# Changing a nanobody against a YxeA family protein

The target, a YxeA family protein from the Bacillus cereus group: MYYVQITTDAKIKSGVSKEGNKYTEYNYELQGFDENGNEKTVKFNGFKELRKEAFLRVFHSDKKGVTAWEEVKKDELPGKVKEKLDVK

The starting binder, a 123-residue nanobody: QVQLVETGGGLVQAGGSLRLSCAASGSISDLSYMGWFRQAPGKEREFVATILLIRGRTYYADSVKGRFTISRDNGKNMVYLQMHSLKPEDTAIYYCAALEYGGPDDPLGFDYWGQGTQVTVSS

This is the structural model for those sequences.
Amino acid sequence: MYYVQITTDAKIKSGVSKEGNKYTEYNYELQGFDENGNEKTVKFNGFKELRKEAFLRVFHSDKKGVTAWEEVKKDELPGKVKEKLDVK
Amino acid sequence: QVQLVETGGGLVQAGGSLRLSCAASGSISDLSYMGWFRQAPGKEREFVATILLIRGRTYYADSVKGRFTISRDNGKNMVYLQMHSLKPEDTAIYYCAALEYGGPDDPLGFDYWGQGTQVTVSS
């Protein structure tokens, strides 16, 4: 899993669902770090803009890429991740 | 691909308790979140509680924290909502929902929905 901070605005795309409903997609591309500080570019999208400065834990599998994420508090970040994200 | 079936709704007095169950079937191995949303008449569907299936971490709307508990079985195909200290404002149709990809609390991110079960809390 990787940790990111929401440091940029989402890239917005509009689309149509399988049922024909219109939706707005919020795309993020952010530098992520694992618990040991190893970096990876993390790409994911959702249907709402996420809070700026929020920290996320992003779940990832080798076969599927990103599968899920959750917001985490600053004190839930591993120490190496705090260093890499420059968290005060 | 995924079917969700809710049970356990009903009529209860304020201060009472109910337990909702959701059974998932079909292609369930790829689900990331399961949980509960609700919709009162004339209102939009709102987040109640979800569980991240890979880790068991739970998420609650502020309005239900301390009163509702989401849990799952070991096989990850049953999810429960234990409701305590029910209030008239909890009256709604409760929907089980699941997603393969996304975050915990945005109803637009959930791809699979049950038909709903009515919960009515009388004063």

All structures and binding effects described here come from computation, and none has been measured. Residues are numbered sequentially along each chain, not by an antibody scheme.

The site consists mostly of β-strands and their adjoining loops. The binder's CDR1 reaches target K64 and W69, while CDR2 covers target F59 and E70. CDR3 lies along the strands carrying target N45 and V66 to W69 and extends to loop residues F47 and K48. Each mutant is compared with its parent, the best design up to that point.

## G103T

What happens when threonine replaces binder G103, a CDR3 residue that grazes target W69? Predicted affinity falls sharply, and the mutant cannot be placed reliably on the target. Neighboring G102 hydrogen-bonds to the target's backbone, so this stretch probably needs glycine's small size or backbone freedom.

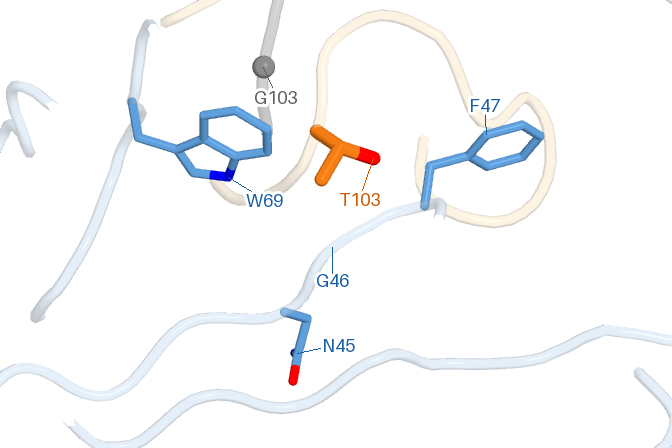
G103T beside target N45, G46, F47 and W69, with the old side chain in gray, the new one in orange and target residues in blue. Here and below, any dashes link polar atoms that lie close in one sampled model; the text goes by what most predictions agree on, which may be fewer bonds.

## Y101K

Binder Y101, in CDR3, hydrogen-bonds to target N45, including its backbone, and rests against N45, V66, T67 and W69. How does lysine compare? Predicted affinity falls. K101 touches T67 and hydrogen-bonds to the backbone of target K64, but the other contacts disappear. A thin, flexible chain likely covers this surface less well than the tyrosine ring.

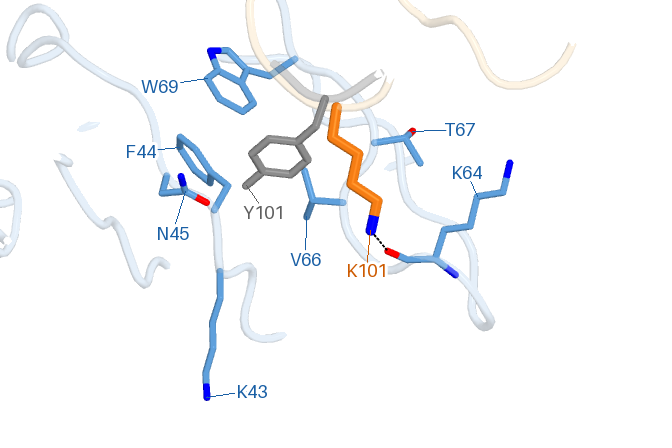
Y101K with target N45, K64, V66, T67 and W69.

## L108W

Binder L108, in CDR3, leans on target F47. What does the much larger tryptophan do here? Predicted affinity holds steady, so leucine stays. W108 keeps F47 and also reaches target S17, N21 and Y23, while binder D106 gains a hydrogen bond to the backbone of target K48. There seems to be room for bulk, but no clear reward.

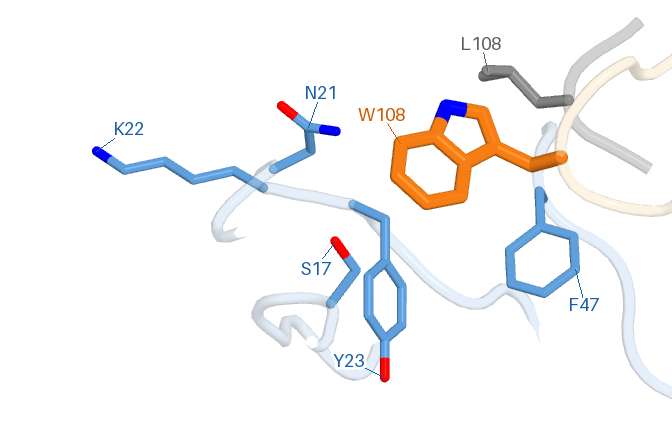
L108W with target S17, N21, Y23 and F47.

## D106R

What follows from reversing the charge of binder D106, a CDR3 residue lying against target K48? Predicted affinity falls. R106 sits against target F47 instead, and binder L108 loses its contact there. Binder D105 still touches K48 but no longer forms a salt bridge with it. A long cation near the target's lysine probably disturbs both charge pairing and packing.

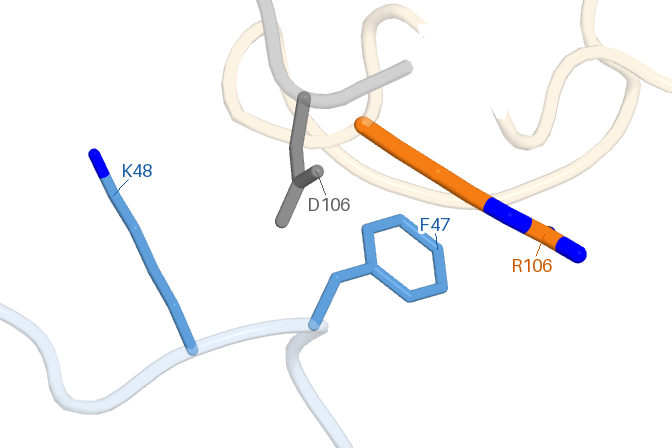
D106R with target F47 and K48.

## Y33L

In CDR1, binder Y33 hydrogen-bonds to the backbone of target W69. How does leucine fare in its place? The result is a large fall in predicted affinity, with no dependable model of the complex. Leucine lacks both the ring and the hydroxyl, so the loss of an anchor to the strand is a plausible cause.

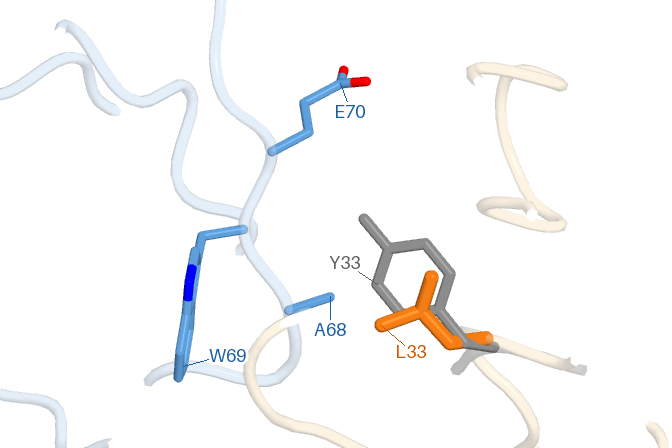
Y33L with target A68, W69 and E70.

## L52M

Binder L52, in CDR2, nestles against target F59. Does it matter if methionine takes over? Predicted affinity falls. M52 touches the same ring, so the contacts do not explain the difference. Branched leucine may simply fit more snugly than a flexible, unbranched chain.

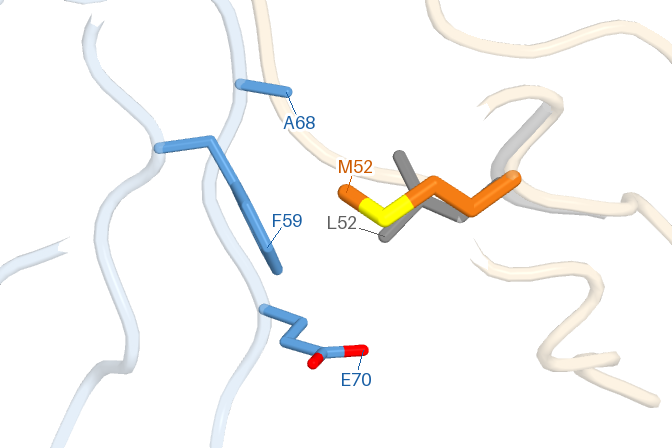
L52M with target F59, A68 and E70.

## R55K

Binder R55, also in CDR2, lies against target F59. What is the effect of lysine, which carries the same charge? Predicted affinity falls here. K55 still meets F59, leaving the cause unclear, but positive charge alone evidently does not make these residues interchangeable.

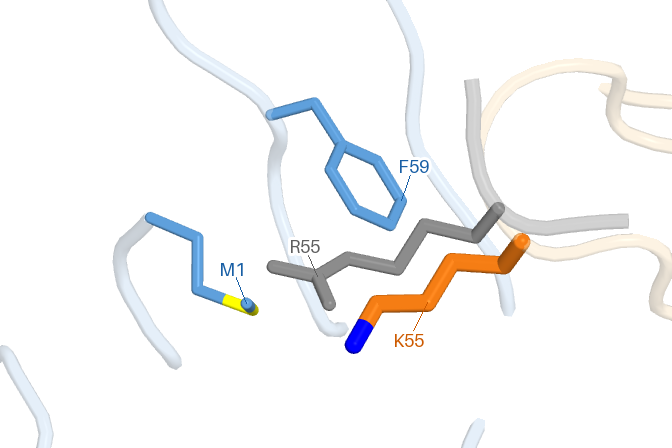
R55K with target M1 and F59.

## P107I

Binder P107, in CDR3, has no lasting contact with the target. What comes of changing it to isoleucine? Predicted affinity rises sharply, and this mutant becomes the parent. I107 also stays clear of the target, but adjacent D106 gains hydrogen bonds to the backbone of target F47 and K48. Proline's ring restricts the backbone, so removing it probably lets the loop settle into a better shape.

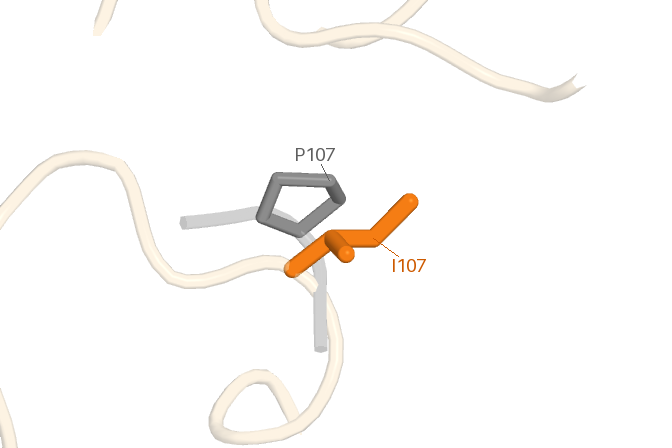
P107I, with no target residue near enough to be drawn.

## Y101W

Binder Y101 spans target N45, V66, T67 and W69 and hydrogen-bonds to N45. How does a larger aromatic, tryptophan, perform? Predicted affinity falls steeply, and no trustworthy binding arrangement emerges. The double ring may be too wide, and it lacks the hydroxyl. Together with the lysine mutant, this suggests that the site suits tyrosine's particular shape and polarity.

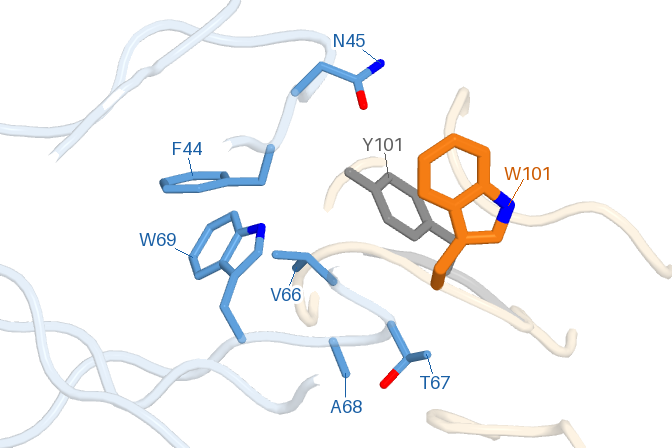
Y101W with target F44, N45, V66, T67, A68 and W69.

## I28T

Binder I28, in CDR1, makes no consistent contact with the target. What does a polar threonine do there? Predicted affinity is about the same, and the change is not kept. T28 stays off the target too, which likely explains the tolerance. Binder D106 loses its packing and backbone hydrogen bond with target K48, at no evident cost.

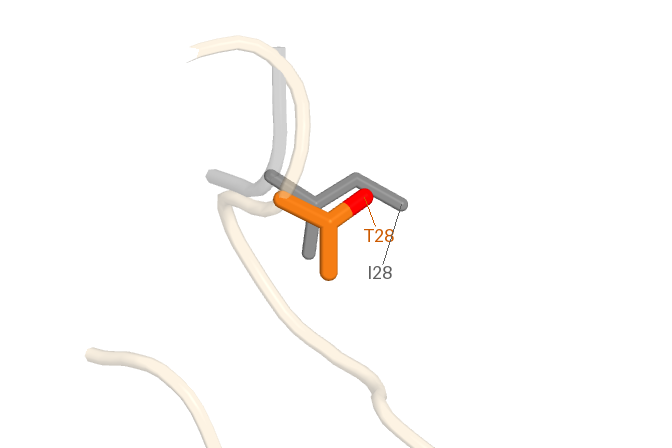
I28T, with no target residue within drawing range.

## Y59F

Binder Y59, in CDR2, hydrogen-bonds to target E70. What happens when phenylalanine replaces it, removing the hydroxyl? Predicted affinity rises, and the new parent carries both P107I and Y59F.

Binder F59 now rests against E70, as does binder R57, which gives up its salt bridge with target E76. Binder D106 loses its hydrogen bond to the backbone of target K48. An exposed hydrogen bond competes with water and often contributes little, so closer packing around E70 may be worth more.

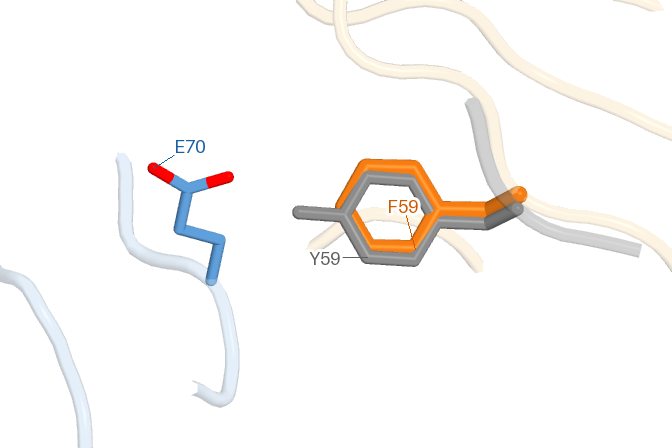
Y59F with target E70.

## L108V

How does shortening binder L108, which touches target F47, to valine affect the design? Predicted affinity falls a long way. Yet V108 touches target F47 and Y23, and binder D106 regains its hydrogen bond to the backbone of target K48, so the contacts do not account for the loss. Since tryptophan was tolerated, valine's short reach or its branching next to the backbone may be responsible.

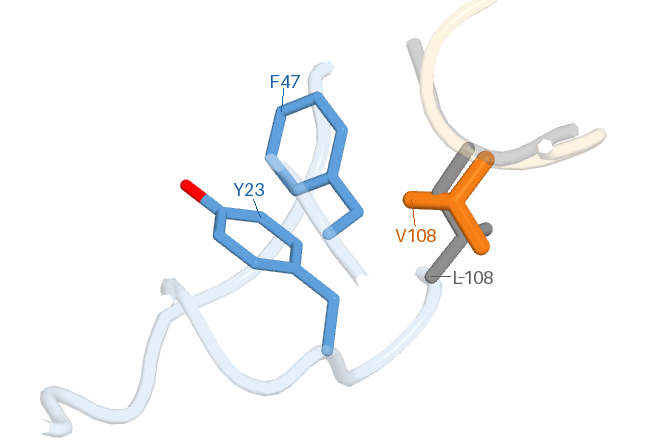
L108V with target Y23 and F47.

## R57H

Binder R57, in CDR2, lies against target E70, forms a salt bridge with it and hydrogen-bonds to the backbone of target E71. It also sits near the like charge of the target's own R57. Where does histidine leave things? Predicted affinity is essentially unchanged, and the parent stands.

H57 touches E70 and hydrogen-bonds to it. Binder L52 loses its contact with E70, while binder R55 loses its salt bridge there and is no longer close to target R57. Reduced repulsion may offset the lost attractions.

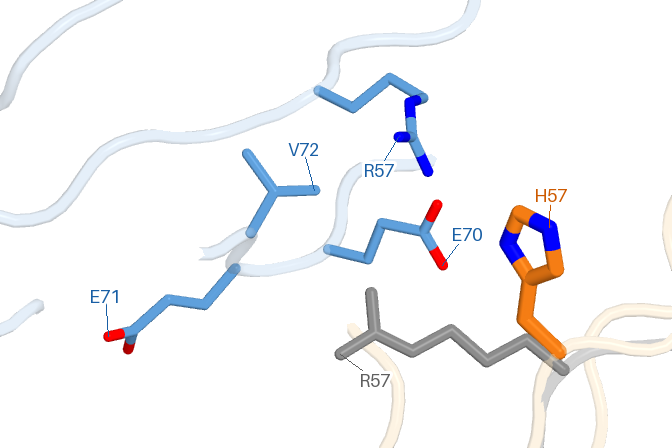
R57H with target R57, E70, E71 and V72.

## P104E

Binder P104, in CDR3, only brushes target W69. What does glutamate bring? A large fall in predicted affinity follows. E104 skims target W69, E70 and E71, and binder D106 loses its hydrogen bond to the backbone of target F47.

The gains do not compensate: binder R57 and D106 form salt bridges with target E76 and K48, respectively, and binder Y101 reaches F47. The new acid is probably repelled by the target's glutamates, and proline may also have held the turn in shape.

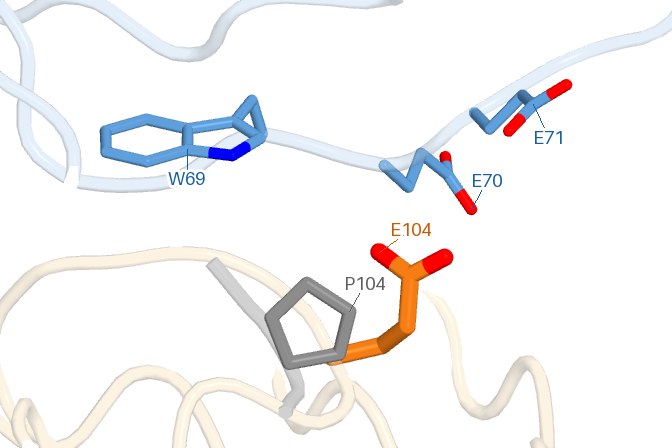
P104E with target W69, E70 and E71.

## R55N

In the current parent, binder R55 forms a salt bridge with target E70 and lies against target F59 and the like-charged target R57. How does neutral asparagine compare? Predicted affinity stays level, so arginine remains. N55 hydrogen-bonds to E70, and binder R57 regains its salt bridge with target E76. Asparagine may trade lost contacts for less repulsion, a relief that lysine, tried in an earlier parent, could not offer.

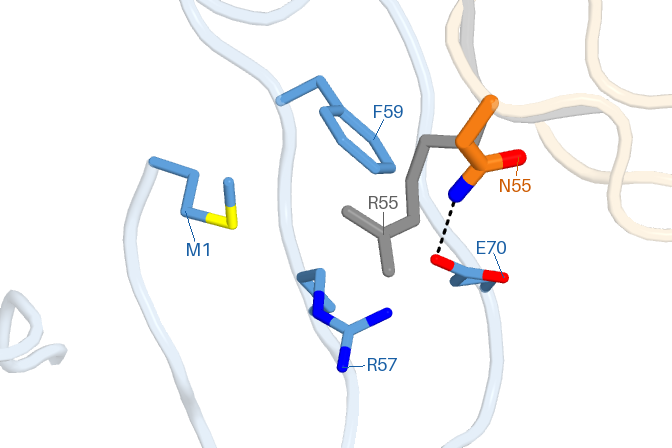
R55N with target M1, R57, F59 and E70.

## G103A

Binder G103 makes only glancing contact with target W69. What does adding a single methyl group, as alanine, do? Predicted affinity falls sharply. A103 presses against W69, binder D105 gains packing with target K48, and binder R57 bridges to target E76. However, binder D106 loses its packing and backbone hydrogen bond with target F47, and binder F59 leaves target E70. As with threonine, a side chain here probably distorts the loop or shifts the binder.

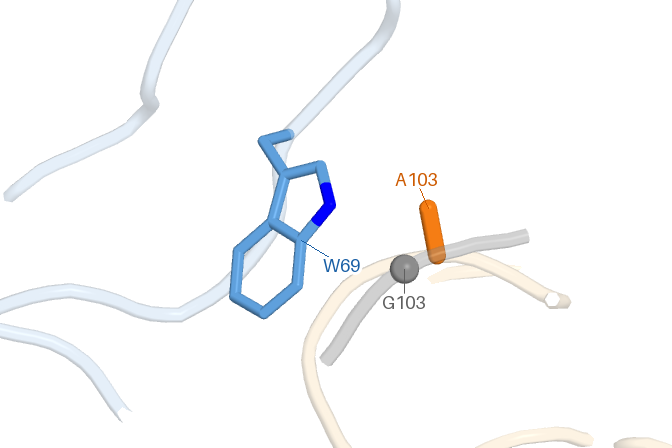
G103A with target W69.

## The resulting design

The best design carries P107I and Y59F. Its predicted affinity is far higher than that of the starting nanobody, and its interface is modelled with confidence.

Its sequence: QVQLVETGGGLVQAGGSLRLSCAASGSISDLSYMGWFRQAPGKEREFVATILLIRGRTFYADSVKGRFTISRDNGKNMVYLQMHSLKPEDTAIYYCAALEYGGPDDILGFDYWGQGTQVTVSS

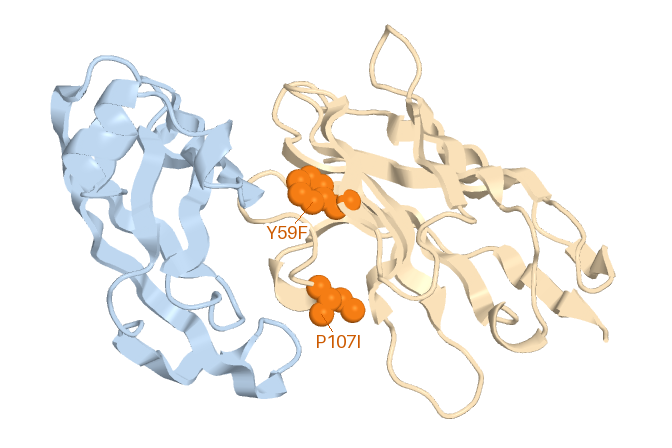
The whole final complex, with the target in pale blue, the binder in pale orange and the side chains that differ from the start as orange spheres.

## What this target wants from a binder

The predictions favor a binder that fits closely along the target strand from V66 to W69. Binder Y101 covers this strand and hydrogen-bonds to target N45, G102 pairs with the backbone of target T67 and W69, and Y33 also bonds to the W69 backbone. Both tyrosines are preferred over the replacements tried, as are glycine at 103 and proline at 104.

At target F47 and K48, the models favor aspartate at binder 106, alongside the D105 salt bridge, and a hydrophobic side chain at least as long as leucine at 108. Isoleucine is strongly preferred to proline at 107, apparently through loop shape.

Around target F59 and E70, they favor leucine at binder 52 and phenylalanine at 59. Arginine is not essential at 55 or 57, where asparagine and histidine, respectively, do about as well. Binder I54 against target F59 and the salt bridge from binder D30 to target K64 persist but are untested.

The predictions argue against a side chain at binder 103, an acid at 104, a reversed charge at 106, valine at 108, methionine at 52 and lysine at 55. Added contacts alone are a poor guide on this surface, where shape appears to matter more.